Scientist: The target is a regulator protein of competence-specific genes: MDNAAIEEMFETLGPITIRRMFGGKGIYCDGVILAVEVNGEILLKGDAETAPALEEAGARQWAYDGKGKPVKMPYWSIPDSAYDDPDEMARWVKLAYTAALRAKK

The starting nanobody is: QVQLVESGGGMVQPGGSLRLSCAASGFTYDDYYESWVRRAPGKGPEWVSTIFEDLGFTSYAESVEGRFTISRDNAKNTLYLQMNSLKPEDTALYYCAKHVVKNWKVAGSYWGQGTQVTVSS

Computed backbone of the complex, before any changes:
């Protein structure tokens, strides 16, 4: 996904920063990471507070296959419905930012 | 040349604490994650903890969760493992590792020499 498309997706948060990482992208707002781009897909930061709603909407938690056993990462796919509904997309993006702020400590 | 140097091991009684350090030098690539792995006498390697600093993520083996904390100091390029409430079963040689990641795949791994932790009465 190109940077202009990412900026449009996250525009309701105001200014974002996109940084290259691991061959993909990290997406930051106010200096905290809230999303990553992995193989062309945007994954949103989540936690115990946001994961139930994300998964109920059909999102899947990222399982990273590094050395040894797969590791469940604190990033979820975006529910497919949000790609056709800008208001829904904005709600998921805001929840991701809230989860990112909680993890910053 | 790339180097990882562990320190902070030693002997401690059950219930005690230790902080391990892993100083890194010579790395020119920034896309990596780090881990601690231990090897108890007569046993194979056991994963202890992982940190993806850039992703804001840490994870722990069930046997150490709640007792051990992984962290790093980016200014010193040093990884830490704070070990509290130590048990005799934590006795092991502790290694730090850096795993270089390219296109979300591990491209190579670097290991330190290990530091010995001994927990006994």
């Amino acid at each position: 996904m190109d940077n202009a498309a990412i900026e449009e997706m996250f525009e309701t948060l105001g200014p974002i920063t996109i940084r290259r990482m691991f061959g993909g992208k990290g997406i930051y707002c106010d200096g905290v990471i809230l999303a990553v781009e992995v193989n062309g897909e945007i994954l949103l930061k989540g936690d115990a507070e946001t994961a139930p709603a994300l998964e109920e909407a059909g999102a899947r938690q990222w399982a990273y296959d590094g050395k040894g056993k797969p590791v469940k990462m604190p990033y979820w796919s975006i529910p497919d419905s949000a790609y056709d509904d800008p208001d829904e997309m904005a709600r998921w993006v805001k929840l991701a930012y809230t989860a990112a702020l909680r993890a910053k400590k | 040349q790339v180097q990882l140097v562990e320190s902070g091991g030693g002997m401690v009684q059950p219930g005690g604490s230790l902080r391990l350090s892993c100083a890194a030098s010579g790395f020119t690539y920034d896309d990596y994650y780090e881990s601690w792995v231990r090897r108890a006498p007569g046993k194979g390697p056991e994963w202890v903890s992982t940190i993806f600093e850039d992703l804001g993520f840490t994870s722990y083996a069930e046997s150490v969760e709640g007792r051990f904390t992984i962290s790093r100091d980016n200014a010193k390029n040093t990884l830490y493992l704070q070990m509290n409430s130590l048990k005799p079963e934590d006795t092991a040689l502790y290694y730090c590792a850096k795993h270089v990641v390219k296109n979300w795949k591990v491209a190579g791994s670097y290991w330190g020499q290990g530091t010995q932790v001994t927990v006994s009465s």

How does it sit?

Colleague: Every structure and binding outcome here is computed, not measured. Numbering runs sequentially along each chain, without an antibody scheme. Binder D31, F52, D54, V101 and W104, spanning all three CDR loops, gather around target F22. Binder F57 rests on target V71, M73 and P74.

Scientist: With that as the template, how do N103W and K105G affect recognition?

Colleague: Predicted recognition suffers greatly. In CDR3, N103 makes a backbone hydrogen bond with target F22, and K105 grazes target Y64. The variant has no reliable pose, and neither replacement can be singled out.

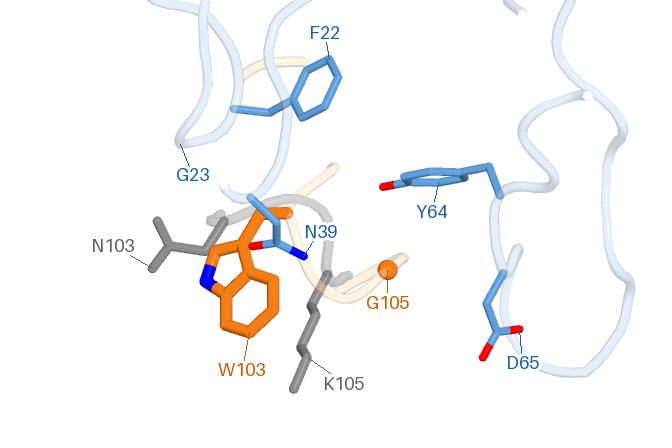
N103W and K105G near target F22, G23 and Y64, with old side chains gray, new ones orange and target residues blue. Throughout, dashed lines are the polar contacts of just the one model drawn; the description keeps to bonds found in a majority of the models.

Scientist: Is the L55F, V101W variant the better binder?

Colleague: No, predicted far worse, with no convincing placement. L55 in CDR2 bonds through its backbone to target K45 and Y75, while V101 in CDR3 touches target F22. Larger rings may crowd these spots.

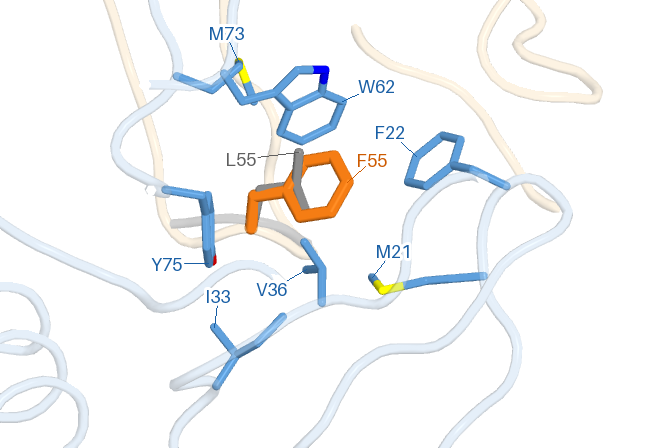
L55F among target F22, W62 and Y75.

Scientist: Do K102G, N103L and S109R disrupt association?

Colleague: Yes, severely in the prediction, which finds no dependable pose. K102 and S109 only brush target F22 and K67, respectively. Glycine might loosen CDR3 beside its backbone pairing with target F22.

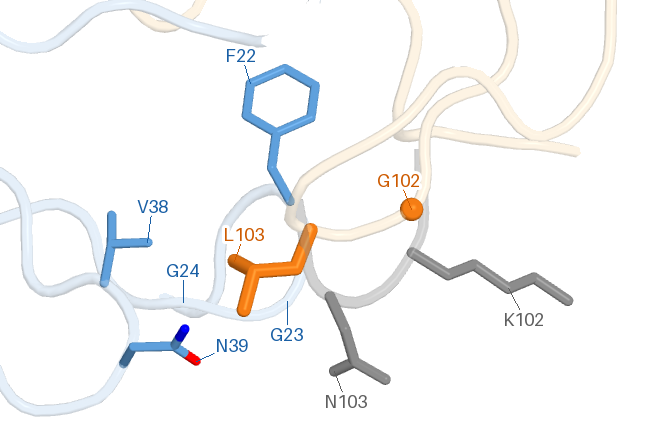
N103L and K102G near target F22, G23 and N39.

Scientist: What do L55E and W104V do to recognition?

Colleague: It is predicted to fall sharply, leaving placement uncertain. W104 in CDR3 lies against target F22, V38, W62 and Y64. Valine probably cannot fill that hydrophobic space, though the charge added to CDR2 could also matter.

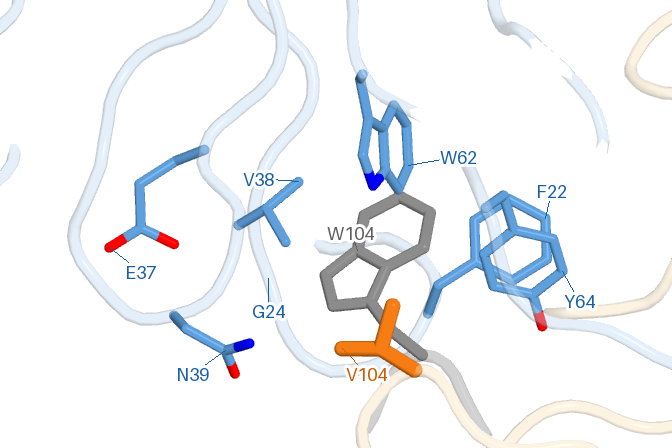
W104V laid onto the earlier design's pose, beside target F22, V38, W62 and Y64.

Scientist: Do Y32L, L55N and F57H make a better binder?

Colleague: No, predicted much worse, without a settled pose. Y32 in CDR1 merely skims target F22. The other replacements make CDR2 more polar, which may suit the surface around target M73 poorly.

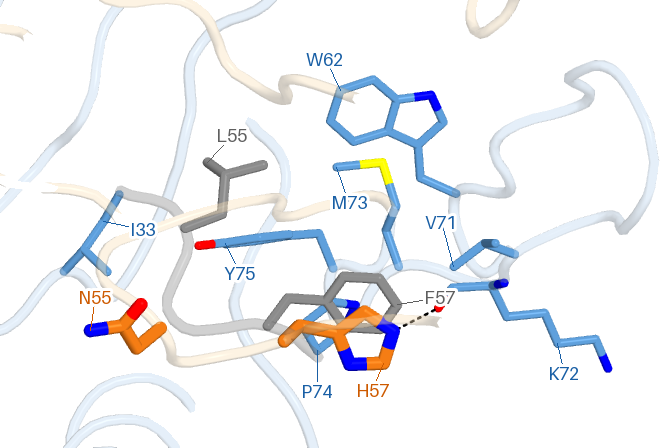
F57H and L55N near target M73, P74 and Y75.

Scientist: Do F57L and V101L disturb association?

Colleague: Yes, modelled association weakens. L57 still meets target V71, M73 and P74, and L101 reaches target Y64 as well as F22. The contacts don't explain the decline.

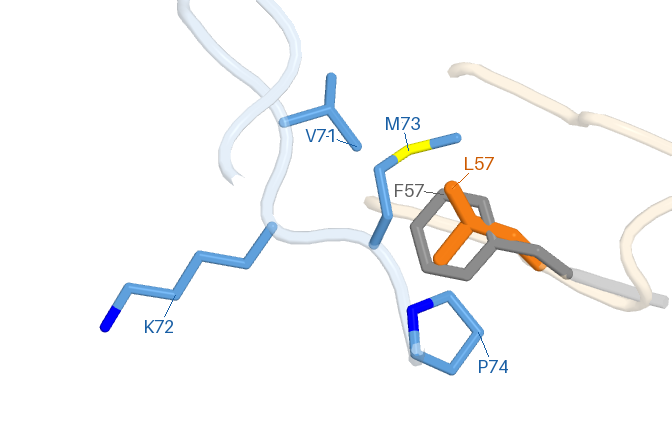
F57L beside target V71, M73 and P74.

Scientist: Could you explain how H99Q and S109F affect recognition?

Colleague: Predicted recognition suffers badly, and no trustworthy pose emerges. In CDR3, H99 leans on target K67 and S109 grazes it. Exchanging a small hydroxyl side chain for a ring, while removing histidine, may spoil the fit around that lysine.

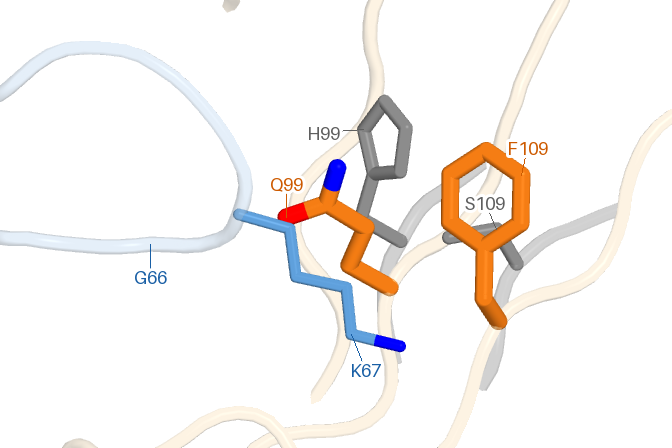
H99Q and S109F by target G66 and K67.

Scientist: Is the D31F, F57E, V101W variant better?

Colleague: No, predicted far worse, with its position unresolved. D31 in CDR1 hydrogen-bonds to target F22's backbone, which a phenylalanine side chain cannot do. Charge facing target M73 and bulk beside target F22 are other possible causes.

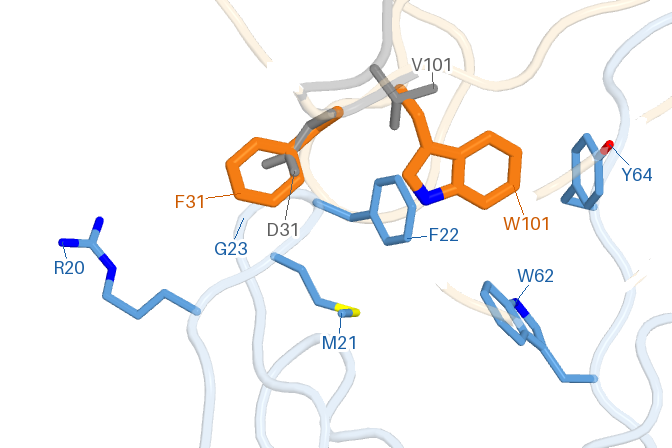
D31F and V101W around target M21, F22 and Y64.

Scientist: Do F57T and N103Y disrupt association?

Colleague: No, predicted association is about the same. T57 loses target V71, but Y103 keeps the backbone bond and adds target G23, while binder L55 gains target M73. These changes may offset one another. The starting design remains the template.

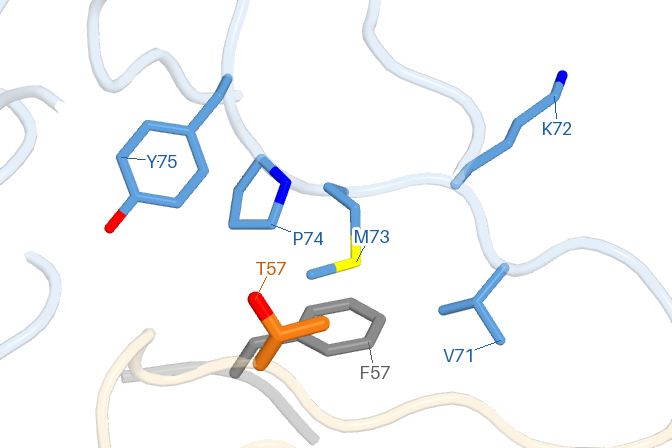
F57T near target V71, M73 and P74.

Scientist: How does recognition respond to D31E, Y32I and F52R?

Colleague: It drops steeply in the prediction, with no credible pose. All three original residues border target F22, and F52 in CDR2 also meets target Y64 and M73. Charged arginine plausibly suits that largely nonpolar patch poorly.

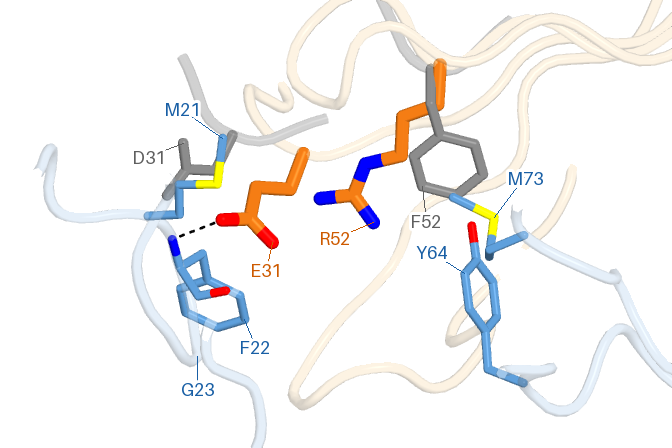
D31E and F52R near target F22, Y64 and M73.

Scientist: Is the D54Q, G56D variant the better binder?

Colleague: Yes, predicted better, and it becomes the template. In CDR2, Q54 still touches target F22. D56 keeps glycine's backbone bond to target K45, adds packing against target I33, and forms a salt bridge with K104 on a target helix. That charge pairing may help, though neither replacement is tested alone.

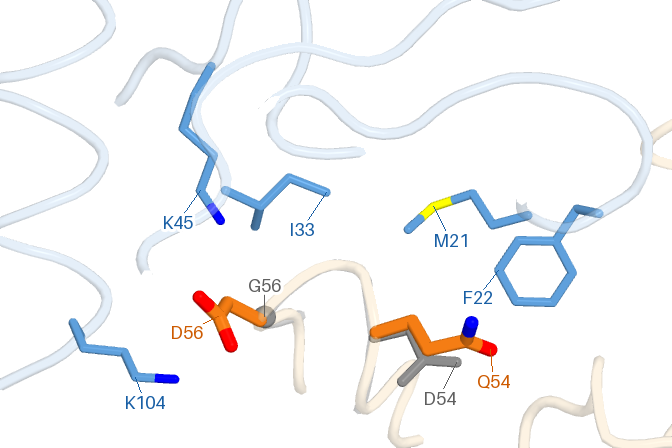
D54Q and G56D with target F22, I33, K45 and K104.

Scientist: Do F52W and G108E disrupt association?

Colleague: No, predicted association improves, and both carry forward. W52 meets the same target F22, Y64 and M73, perhaps covering them more fully. Position 108 in CDR3 has no steady contact before or after, and binder Y33 loses its bond to target K67's backbone. The cause remains uncertain.

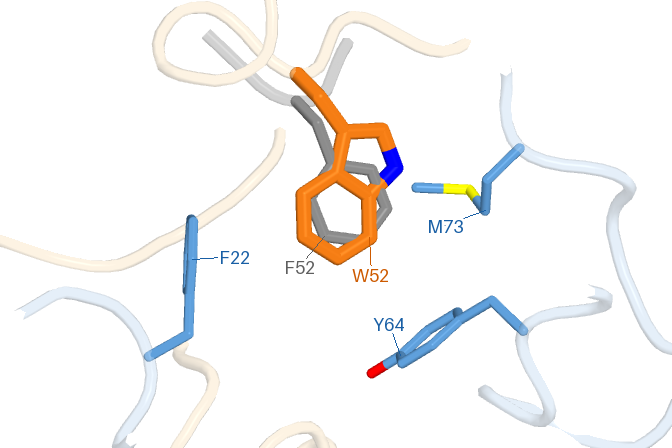
F52W against target F22, Y64 and M73.

Scientist: What is the effect of D31E, W52Y and F57M on recognition?

Colleague: Predicted recognition suffers. Each position keeps its partners, but binder D56 loses its salt bridge to target K104. The replacements may shift CDR2 enough to separate those charges.

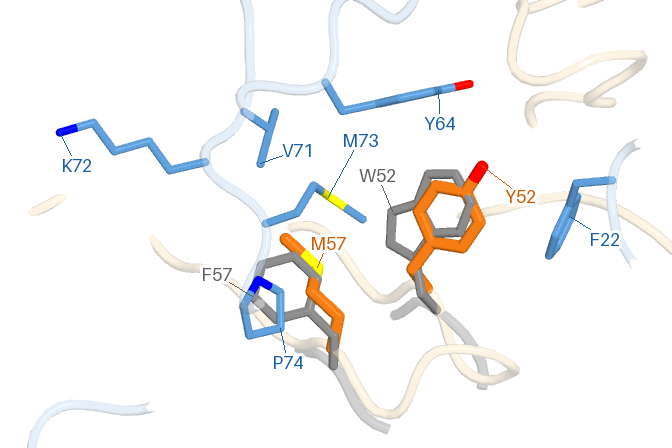
F57M and W52Y near target F22, Y64, M73 and P74.

Scientist: Do F57W and V106L give a better binder?

Colleague: No, predicted comparable, so the template stays. W57 covers the same patch as phenylalanine. L106 in CDR3 keeps target K67 and gains a backbone bond to target Y64. Binder W104 loses its own bond there, and L55 its bond to target Y75, possibly cancelling the gain.

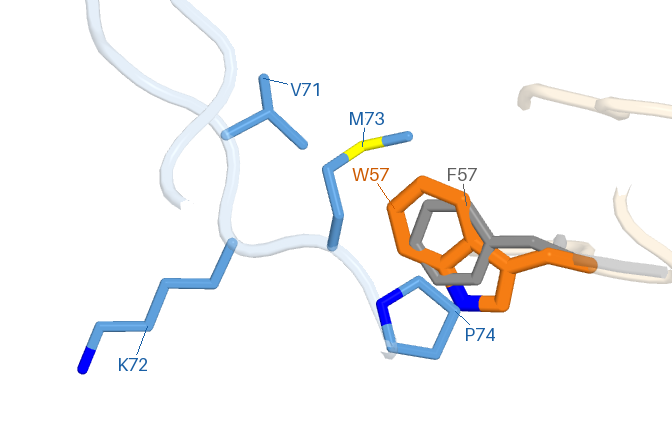
F57W beside target V71, M73 and P74.

Scientist: Do D30K, E34D and S109T interfere with association?

Colleague: No, computed association is essentially unchanged, and none is kept. Positions 30 and 34 in CDR1 lack steady contacts either way. In this template S109 hydrogen-bonds to target K67. Threonine loses that bond, suggesting it is dispensable.

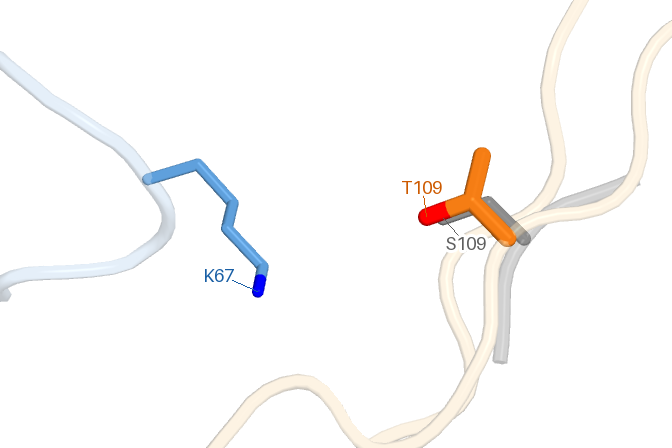
S109T near target K67.

Scientist: How do F57Y and V101Y affect recognition?

Colleague: Predicted recognition deteriorates greatly, and the binder cannot be placed reliably. Tyrosine adds a hydroxyl where F57 meets target M73 and P74, and a ring where V101 meets target F22. Crowding at 101 would fit the earlier variants, without being proven.

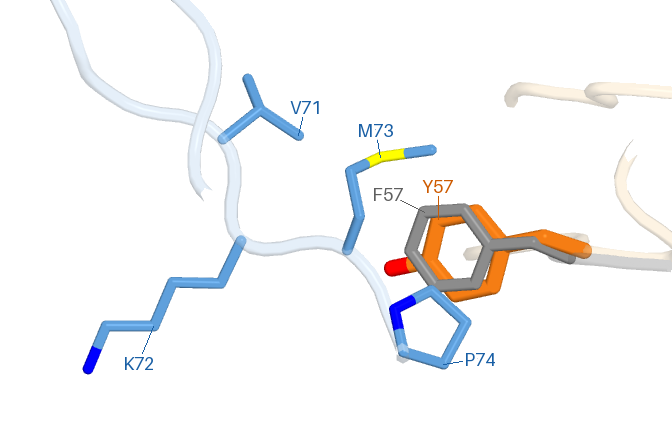
F57Y by target V71, M73 and P74.

Scientist: Is the Y32I, Y33L, Q54Y variant better?

Colleague: No, predicted far worse. In CDR1, I32 still skims target F22, and position 33's light contact moves there from target Y64 and K67. Y54 adds target M21 and a backbone bond to target Y28, but binder L55 loses its packing against target F22. That loss may outweigh the additions.

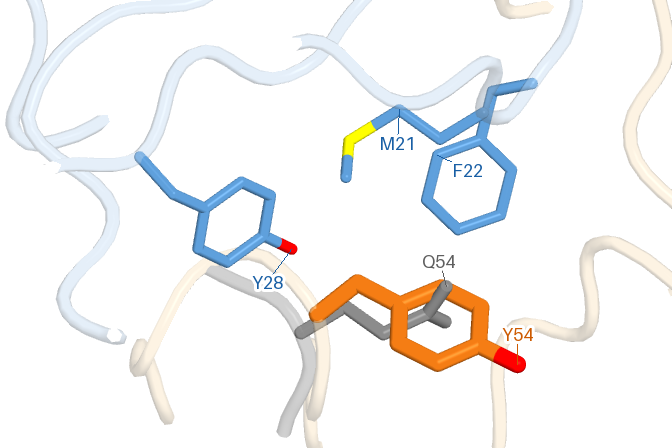
Q54Y with target M21, F22 and Y28.

Scientist: Do D30E, Y32F and V106P disrupt association?

Colleague: No, association is predicted to improve, and all three join the template. E30 stays out of steady contact, F32 still grazes target F22, and P106 touches target G66 as well as K67. Binder F57 loses target V71, and W104 its backbone bond to target Y64. Proline may stiffen CDR3 usefully, but the contacts don't settle the cause.

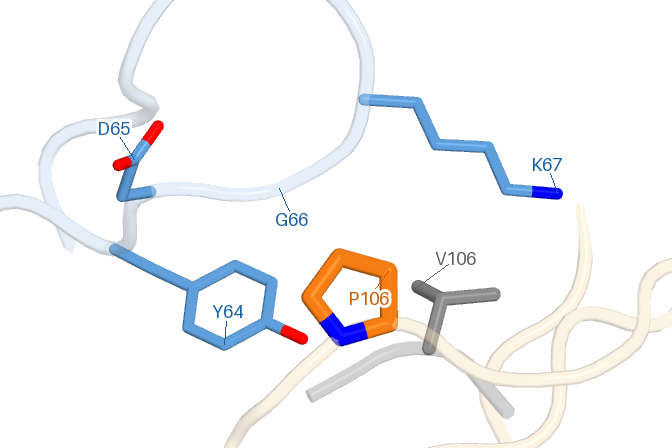
V106P beside target G66 and K67.

Scientist: What happens to recognition with L55F and D56A?

Colleague: It is predicted to suffer heavily. F55 adds target M21, V36, W62 and M73, but A56 gives up packing on target I33 and the bonds to target K45 and K104. Binder W104 also loses target V36 and E37, and S109 its bond to target K67. The extra packing apparently cannot repay those losses.

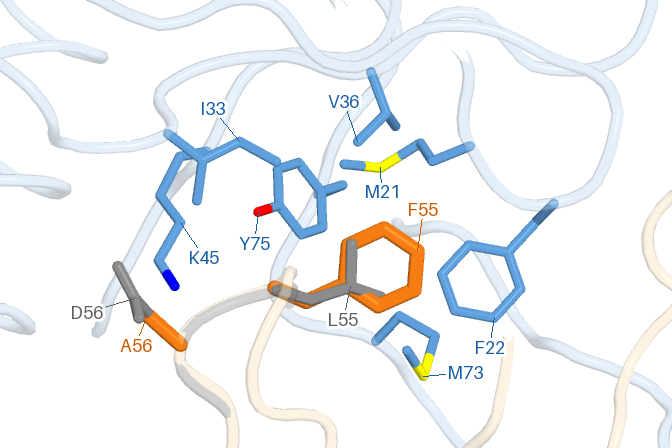
L55F and D56A among target F22, I33, K45 and Y75.

Scientist: Which design comes out best overall?

Colleague: The one carrying D30E, Y32F, F52W, D54Q, G56D, V106P and G108E. It has a confidently modelled interface and is predicted to bind far better than the start: QVQLVESGGGMVQPGGSLRLSCAASGFTYEDFYESWVRRAPGKGPEWVSTIWEQLDFTSYAESVEGRFTISRDNAKNTLYLQMNSLKPEDTALYYCAKHVVKNWKPAESYWGQGTQVTVSS

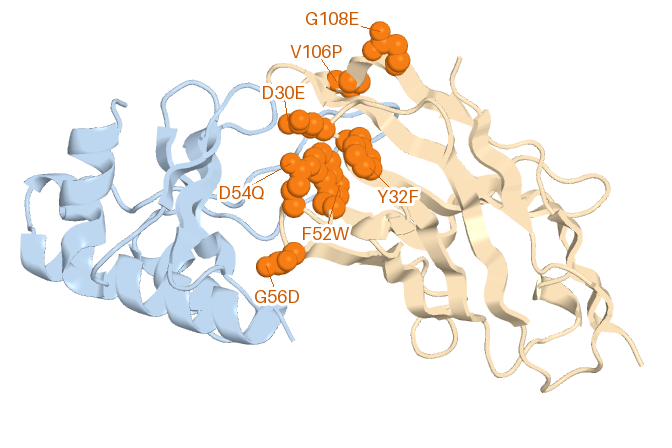
The whole final complex, target pale blue and binder pale orange, with side chains that differ from the start as orange spheres.

Scientist: What does this target want from a binder?

Colleague: The predictions favor enclosing target F22 with large aromatics at binder 52 and 104, leucine at 55 and compact valine at 101, while binder D31, N103 and W104 hydrogen-bond to its backbone. They also favor aspartate at 56 facing target K104, and proline at 106 against target G66 and K67. Phenylalanine at 57 suits target M73 and P74, although variants with threonine or tryptophan hold level.

They argue against enlarging binder V101, replacing L55, shrinking W104, putting arginine at 52 or removing the acid at 56. Because replacements always come in groups, each of these preferences is an inference.